Editing a minibinder against a Pseudomonas aeruginosa DUF1652 domain-containing protein

Target sequence: MRLTFEQARQLIEPSFSPFTCSCTRDRDGAMSSLLGNALTGTIEAFSTGIGTEQWRTPEAVTQLIRDLRLDIAP

Starting binder sequence: SRRRRAEQRFENAVEIAEDIQENLEDFGVGYDMEKKEFEKKLKEIERKIEKKYPSPEDRRTIRKLFRFIRKEYKKRKRAAGGEEEEDDDDDD

Computed backbone of the complex, before any changes:
């Protein structure tokens, strides 16, 4: 089952609480994600070049969320 | 309020990040690119973005965003079977 970008965003952005998360899509279909501290607004992580295959299915999104969490957690 | 200020700061960073991403595409930047070419293009883009967002706070945000991009480049070069990298990152 394939997700639209909007469906993928709705799964991803809430998954990083308490961090603020913004997902955007470029013209080639790659995704960028920006995570910020909710109290200060400062950047905690930034990922670019997230290929469509990493968010096109719910299973891929689940794995992407795990990968992104490892990047921000020690 | 502090919360509204934090939201505005984050929204500003999102705007800058989107502009950076557009320029990465316009300049044809890819993570499989040779290191010298990658860095040359990033520096061009960074200067262009800094002209558009000249305030000290925005410049700090820009530098931080580019630091993450460079970190991702190193990560992907290593994962793609590249040899270990010995370059220093302290251009500051």

All structures and binding effects described here were computed, and none was measured.

Round 1. If tested, A6R should come out behind the starting design. Binder Ala6, in helix 1, rested against target loop residues Leu39 and Thr40. Arginine added contact with Gly41 and a hydrogen bond to the Ala38 backbone, but the distant binder Glu25 lost its bond to the target Arg27 backbone. The local contacts did not explain the decline, and the starting design remained the template.

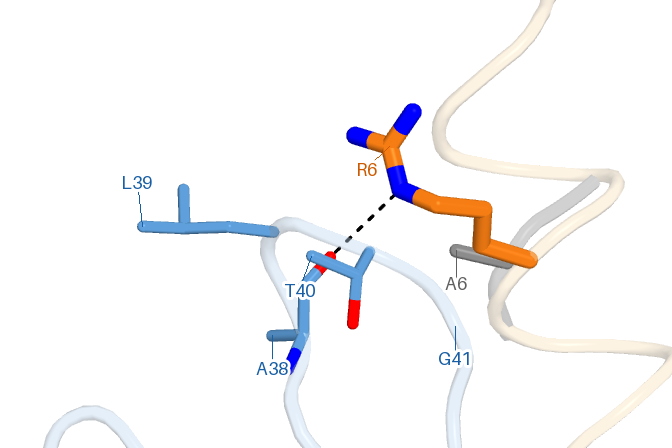
A6R beside target Ala38, Leu39, Thr40 and Gly41, with the old side chain gray, the new one orange and target residues blue. These views use one predicted model apiece and draw its polar contacts as dashes; the text goes by what most predictions agree on, which may be fewer bonds.

Round 2. The A6Q/Q21R variant showed reduced predicted binding. Binder Gln6 gained hydrogen bonds to the backbone of target Leu39 and Gly41. Further along helix 1, Arg21 traded glutamine's hydrogen bonds to target Asp26 and Ser32 for a salt bridge to the former and packing with the latter. Neither edit could be blamed individually, and both were dropped.

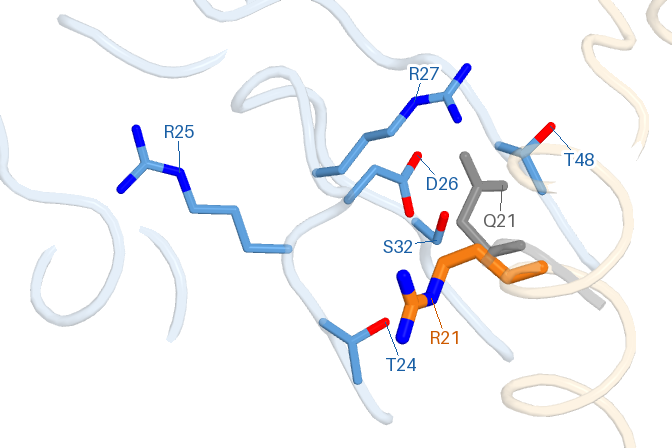
Q21R among target Thr24, Asp26, Arg27, Ser32 and Thr48.

Round 3. With F10L/Q21V, binding was predicted to be better. Binder Phe10 had covered target Thr20 to Ser22 and Leu34 to Gly36, whereas leucine sat against Gly36, Ala38 and Gly41. Binder Val21 gave up glutamine's hydrogen bonds, stayed beside target Asp26 and reached Phe46. Burying nonpolar surface there may have helped, although the edits were not separated. Both entered the template.

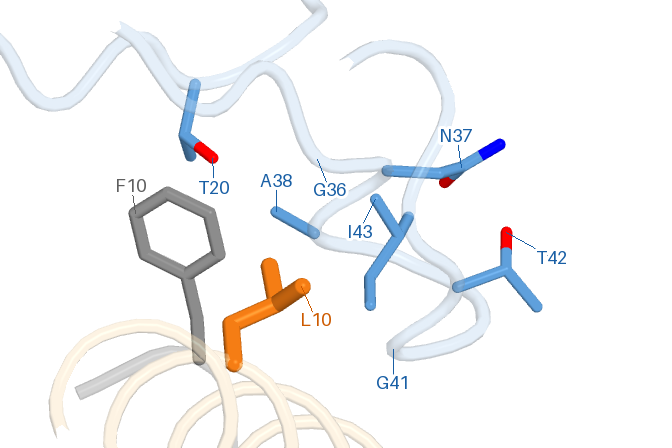
F10L near target Thr20, Gly36, Ala38, Gly41 and Ile43.

Round 4. For F68Y, the predicted outcome was essentially no change in affinity. Binder Phe68, in helix 3, lay along the target strand from Ile43 to Phe46. Tyrosine hydrogen-bonded to the Glu44 backbone but packed only with Ala45 and Phe46, apparently an even trade. The template kept phenylalanine.

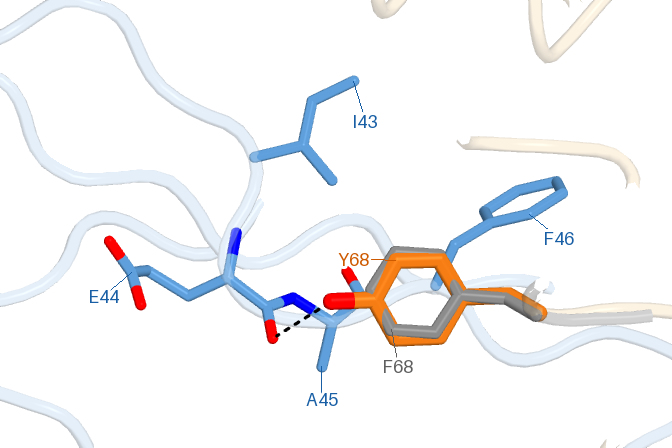
F68Y against target Ile43, Glu44, Ala45 and Phe46.

Round 5. Think of E25L as a predicted upgrade to binding. Binder Glu25, in helix 1, had formed a salt bridge and a backbone hydrogen bond with target Arg27, but sat close to the acidic Asp26 and Asp28. Leucine nestled against all three, and binder Glu22 took over the salt bridge. The gain plausibly came from relieving charge repulsion while leaving the arginine paired. Leu25 was carried forward.

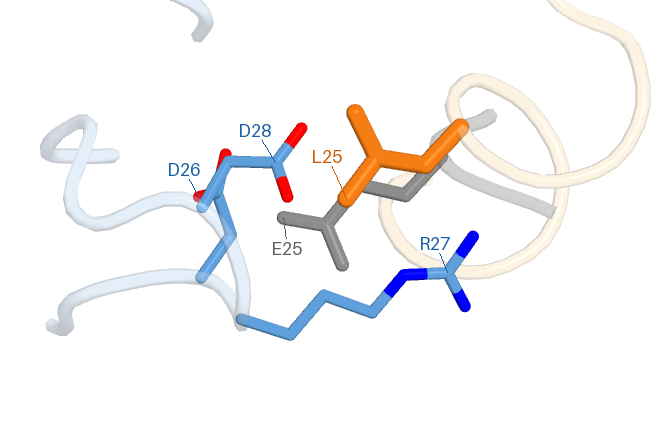
E25L beside target Asp26, Arg27 and Asp28.

Round 6. For modelled binding, L10F/F68L was inconsequential. The restored binder Phe10 spread over a wider target patch, including Thr20, Ser22, Leu34 and Ile43. Binder Leu68 kept contact with target Ala45 and Phe46 but lost Ile43 and Glu44. The effects may have cancelled, or both may have been small. Neither edit was kept.

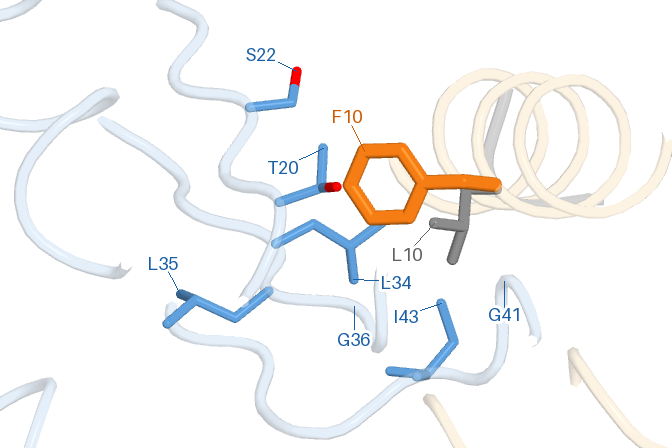
L10F near target Thr20, Ser22, Leu34, Gly36 and Ile43.

Round 7. If tested, R9L/E18H should come out about level with the template. In helix 1, Leu9 still touched target Gly41 but lacked arginine's hydrogen bond to the Thr40 backbone, suggesting that this bond was dispensable. Binder His18 only grazed target Thr24, as glutamate had. The template stood.

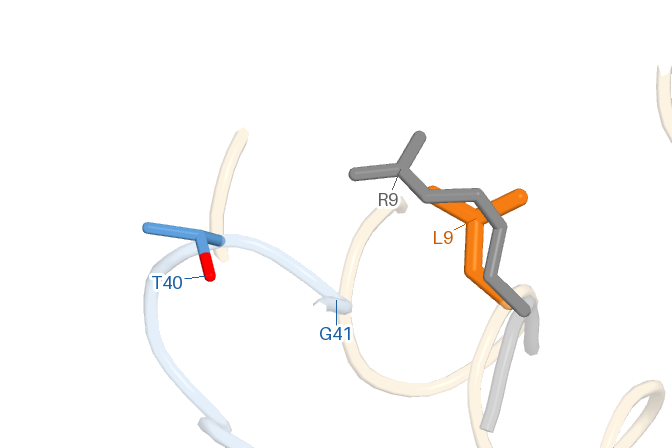
R9L beside target Thr40 and Gly41.

Round 8. The L65Y/K75Y variant showed weaker computed binding. Binder Leu65, in helix 3, had sat against target Ile43 and Phe46, and tyrosine also reached Leu34. Binder Tyr75 lost lysine's salt bridge to target Asp71 and found no lasting replacement. Either that loss or a bulky, polar-tipped ring in a hydrophobic patch could have been responsible. The pair was discarded.

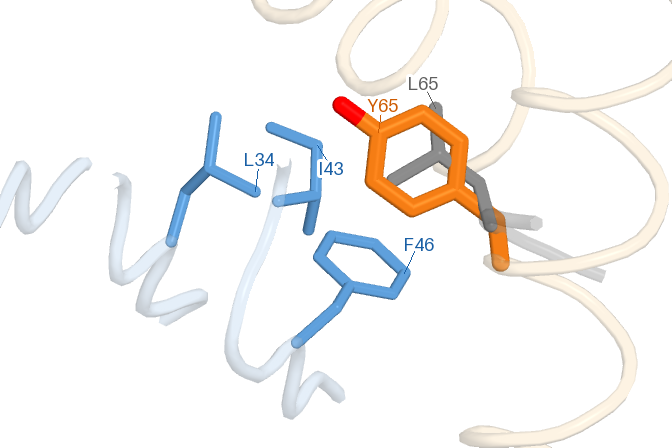
L65Y against target Leu34, Ile43 and Phe46.

Round 9. With E7Y, binding was expected to be comparable to the template's. Binder Glu7, in helix 1, had scarcely reached target Ala38, and tyrosine settled against it. So small a loop side chain probably offered little surface to bury. The edit was not retained.

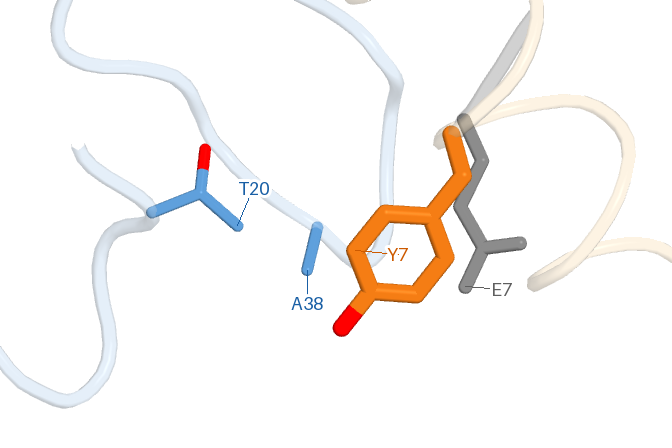
E7Y near target Thr20 and Ala38.

Round 10. For E18G/K75M, the prediction was about the same affinity. Binder Gly18 lost a marginal contact with target Thr24, and binder Met75 lost the salt bridge to target Asp71. That bridge therefore seemed to matter little, pointing toward Tyr65 as the likelier problem in round 8. The template was unchanged.

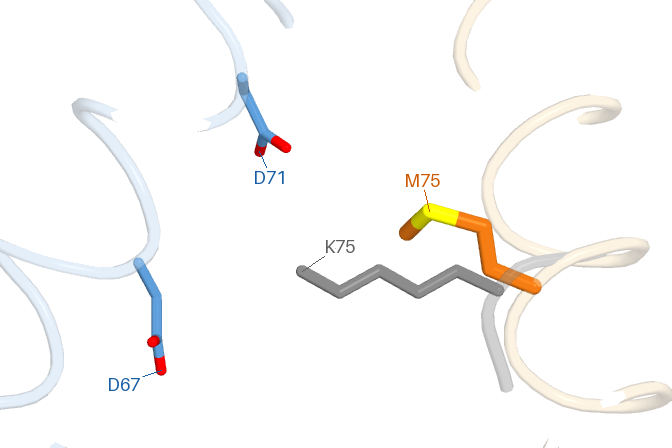
K75M near target Asp67 and Asp71.

Round 11. L25A/I69M amounted to a predicted downgrade. Binder Ala25 touched only target Asp26, giving up leucine's contacts with Arg27 and Asp28. In helix 3, Met69 kept isoleucine's contact with target Phe46 and added Thr48. Reduced coverage of the loop was a plausible cause, though a cost from methionine could not be excluded. Both edits were dropped.

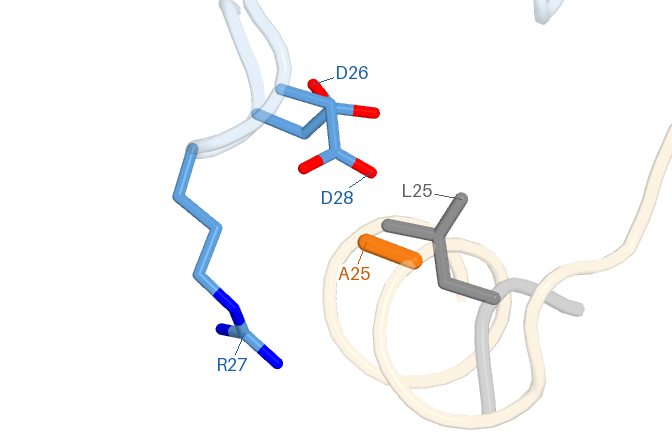
L25A beside target Asp26, Arg27 and Asp28.

Round 12. For predicted binding, E18N/E72Q was beneficial. Binder Asn18 packed with and hydrogen-bonded to target Thr24, which glutamate had only brushed. In helix 3, Gln72 bonded to the target Thr48 backbone, where glutamate had made no stable contact. Unlike carboxylates, amides can donate hydrogen bonds, which may explain the gain. Their separate contributions were unresolved, and both joined the template.

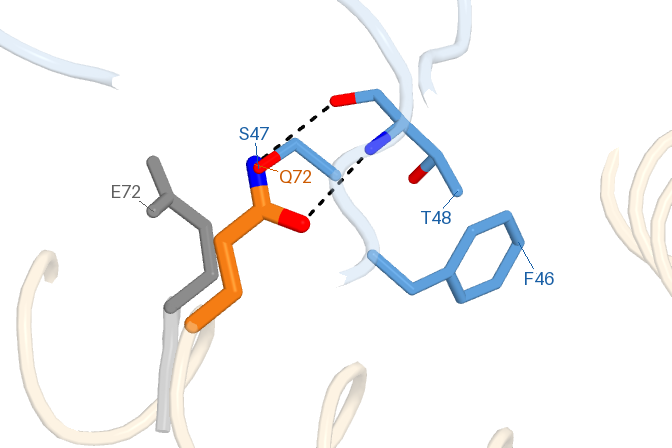
E72Q near target Phe46, Ser47 and Thr48.

Round 13. In a test, Y31F/I69V would be expected to finish level with the template. In a binder loop, Phe31 replaced tyrosine's hydrogen bond to target Thr48 with simple packing, while the shorter binder Val69 still reached target Phe46. Neither the hydroxyl nor isoleucine's extra carbon appeared essential. The template stayed as it was.

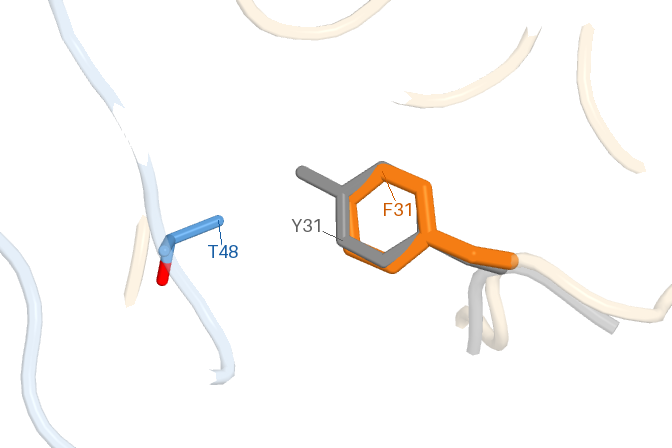
Y31F beside target Thr48.

Round 14. The Y31K/F68Y variant showed essentially unchanged modelled binding. Binder Lys31 lost touch with target Thr48, while binder Gln72 gained a hydrogen bond to that residue, perhaps compensating. Binder Tyr68 preserved the strand packing and bonded to the target Glu44 backbone, again with no evident benefit. Neither edit was adopted.

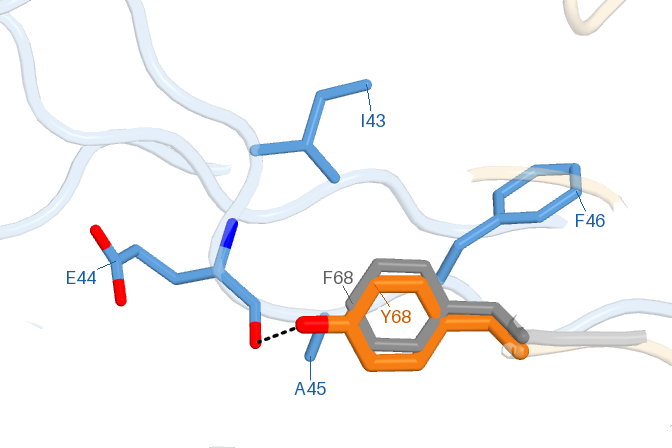
F68Y along target Ile43, Glu44, Ala45 and Phe46.

Round 15. With A13G/R76Q, binding was predicted to be comparable. In helix 1, Gly13 reduced alanine's contact with target Ile43 to a light touch. In helix 3, Gln76 lost arginine's faint contacts with target Thr48 and Gly49. Both original side chains seemed to contribute little, but they remained in the template.

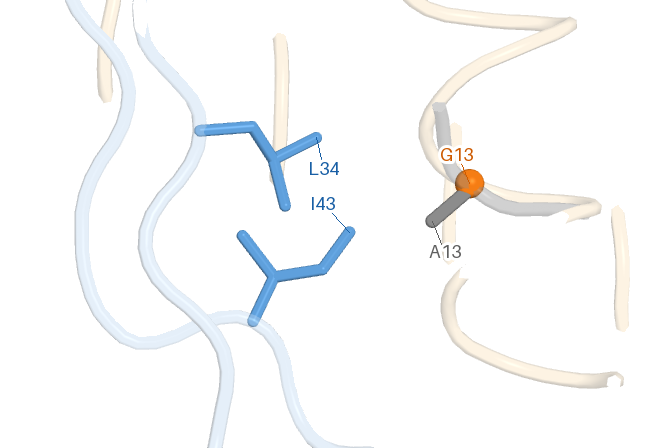
A13G near target Leu34 and Ile43.

Round 16. For L65W, the predicted outcome was a large loss of affinity. Like tyrosine earlier, binder Trp65 added target Leu34 to the contacts with Ile43 and Phe46. Elsewhere, binder Leu25 lost contact with target Asp26. The ring may have been too large to let the helices seat properly, although the contacts alone did not establish this. Leu65 stayed.

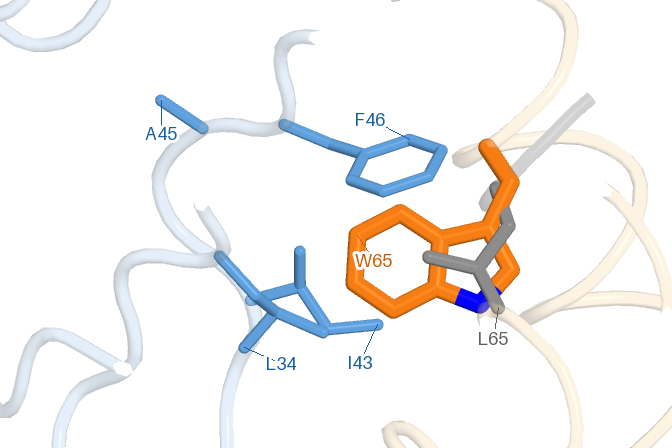
L65W among target Leu34, Ile43, Ala45 and Phe46.

Round 17. Think of L25E/Q72E as a downgrade to computed binding. Binder Glu25 regained its bond to the target Arg27 backbone but again faced the like charge of target Asp26. Binder Glu72 lost the bond to the target Thr48 backbone. This double reversion agreed with rounds 5 and 12 without isolating either position, and it was discarded.

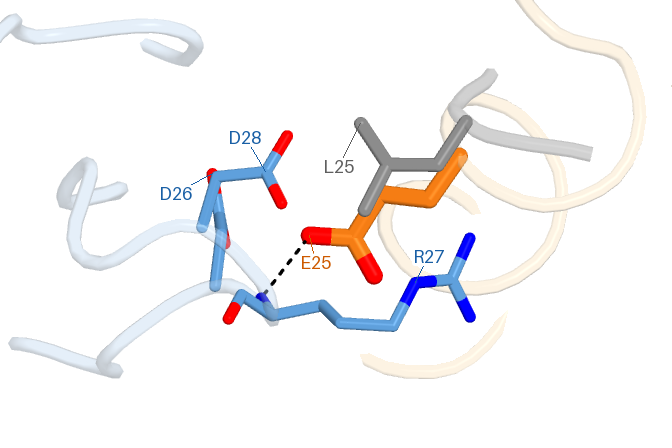
L25E beside target Asp26, Arg27 and Asp28.

Round 18. For predicted binding, D26W/F68V was very harmful. The binder's own Asp26, in helix 1, had formed a salt bridge with target Arg27. Tryptophan hardly met that arginine, and binder Leu25 lost contact with it too. Binder Val68 retained only Phe46 of the target strand that phenylalanine had covered. Either loss could have driven the decline, and neither edit was kept.

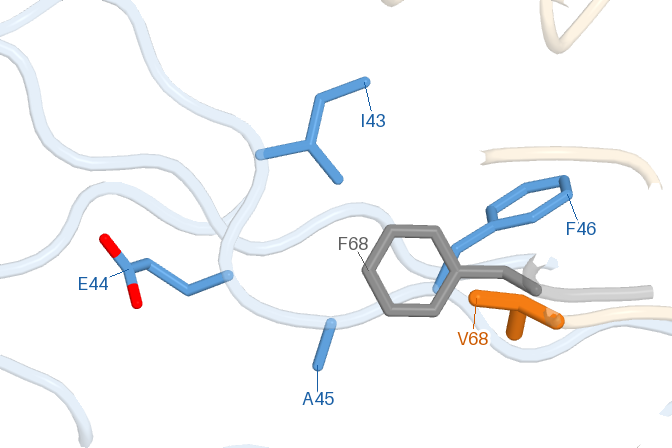
F68V against target Ile43, Glu44, Ala45 and Phe46.

Round 19. If tested, A6H should come out about even with the template. Where binder Ala6 had touched only target Thr40, histidine covered Leu39 to Gly41 and bonded to the Leu39 and Thr40 backbones. Binder Arg9 lost its own bond to target Thr40, possibly offsetting this. Ala6 stayed.

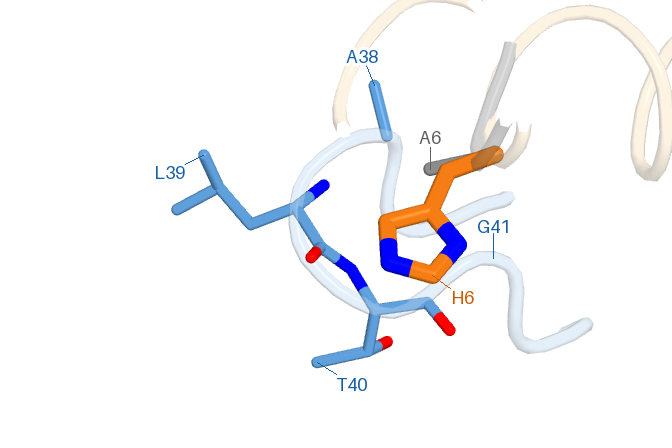
A6H beside target Ala38, Leu39, Thr40 and Gly41.

The best design was the round 12 template, carrying F10L/E18N/Q21V/E25L/E72Q. It was predicted to bind far better than the starting design, and its interface was modelled with confidence.

Final binder sequence: SRRRRAEQRLENAVEIANDIVENLLDFGVGYDMEKKEFEKKLKEIERKIEKKYPSPEDRRTIRKLFRFIRKQYKKRKRAAGGEEEEDDDDDD

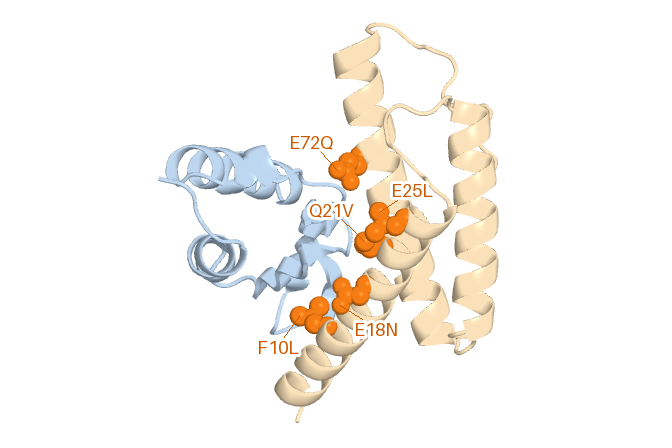
The final complex, with the target pale blue, the binder pale orange and side chains that differ from the start shown as orange spheres.

Overall, the predictions favored a closely fitting hydrophobic face over target Leu34, Ile43 and Phe46, supplied by binder Ala13, Val14, Ala17, Leu65, Phe68 and Ile69. Leucine suited position 65, and phenylalanine or tyrosine suited 68, where leucine was also tolerated alongside L10F. Binder Leu10 and Val21 were favored as a pair. Around target Asp26, Arg27 and Asp28, the preferred arrangement was an uncharged leucine at binder position 25, with binder Glu22 and Asp26 pairing with the arginine. Neutral amides at binder 18 and 72, hydrogen-bonding to target Thr24 and Thr48, were also favored together.

The predictions argued against large aromatics at binder position 65, glutamate at 25 and arginine at 6. On the weaker evidence of paired edits, they also disfavored arginine at 21, alanine at 25, tryptophan at 26 and valine at 68. Extra contacts from binder positions 6 and 7 to the target loop at Ala38 to Thr40 brought no predicted gain.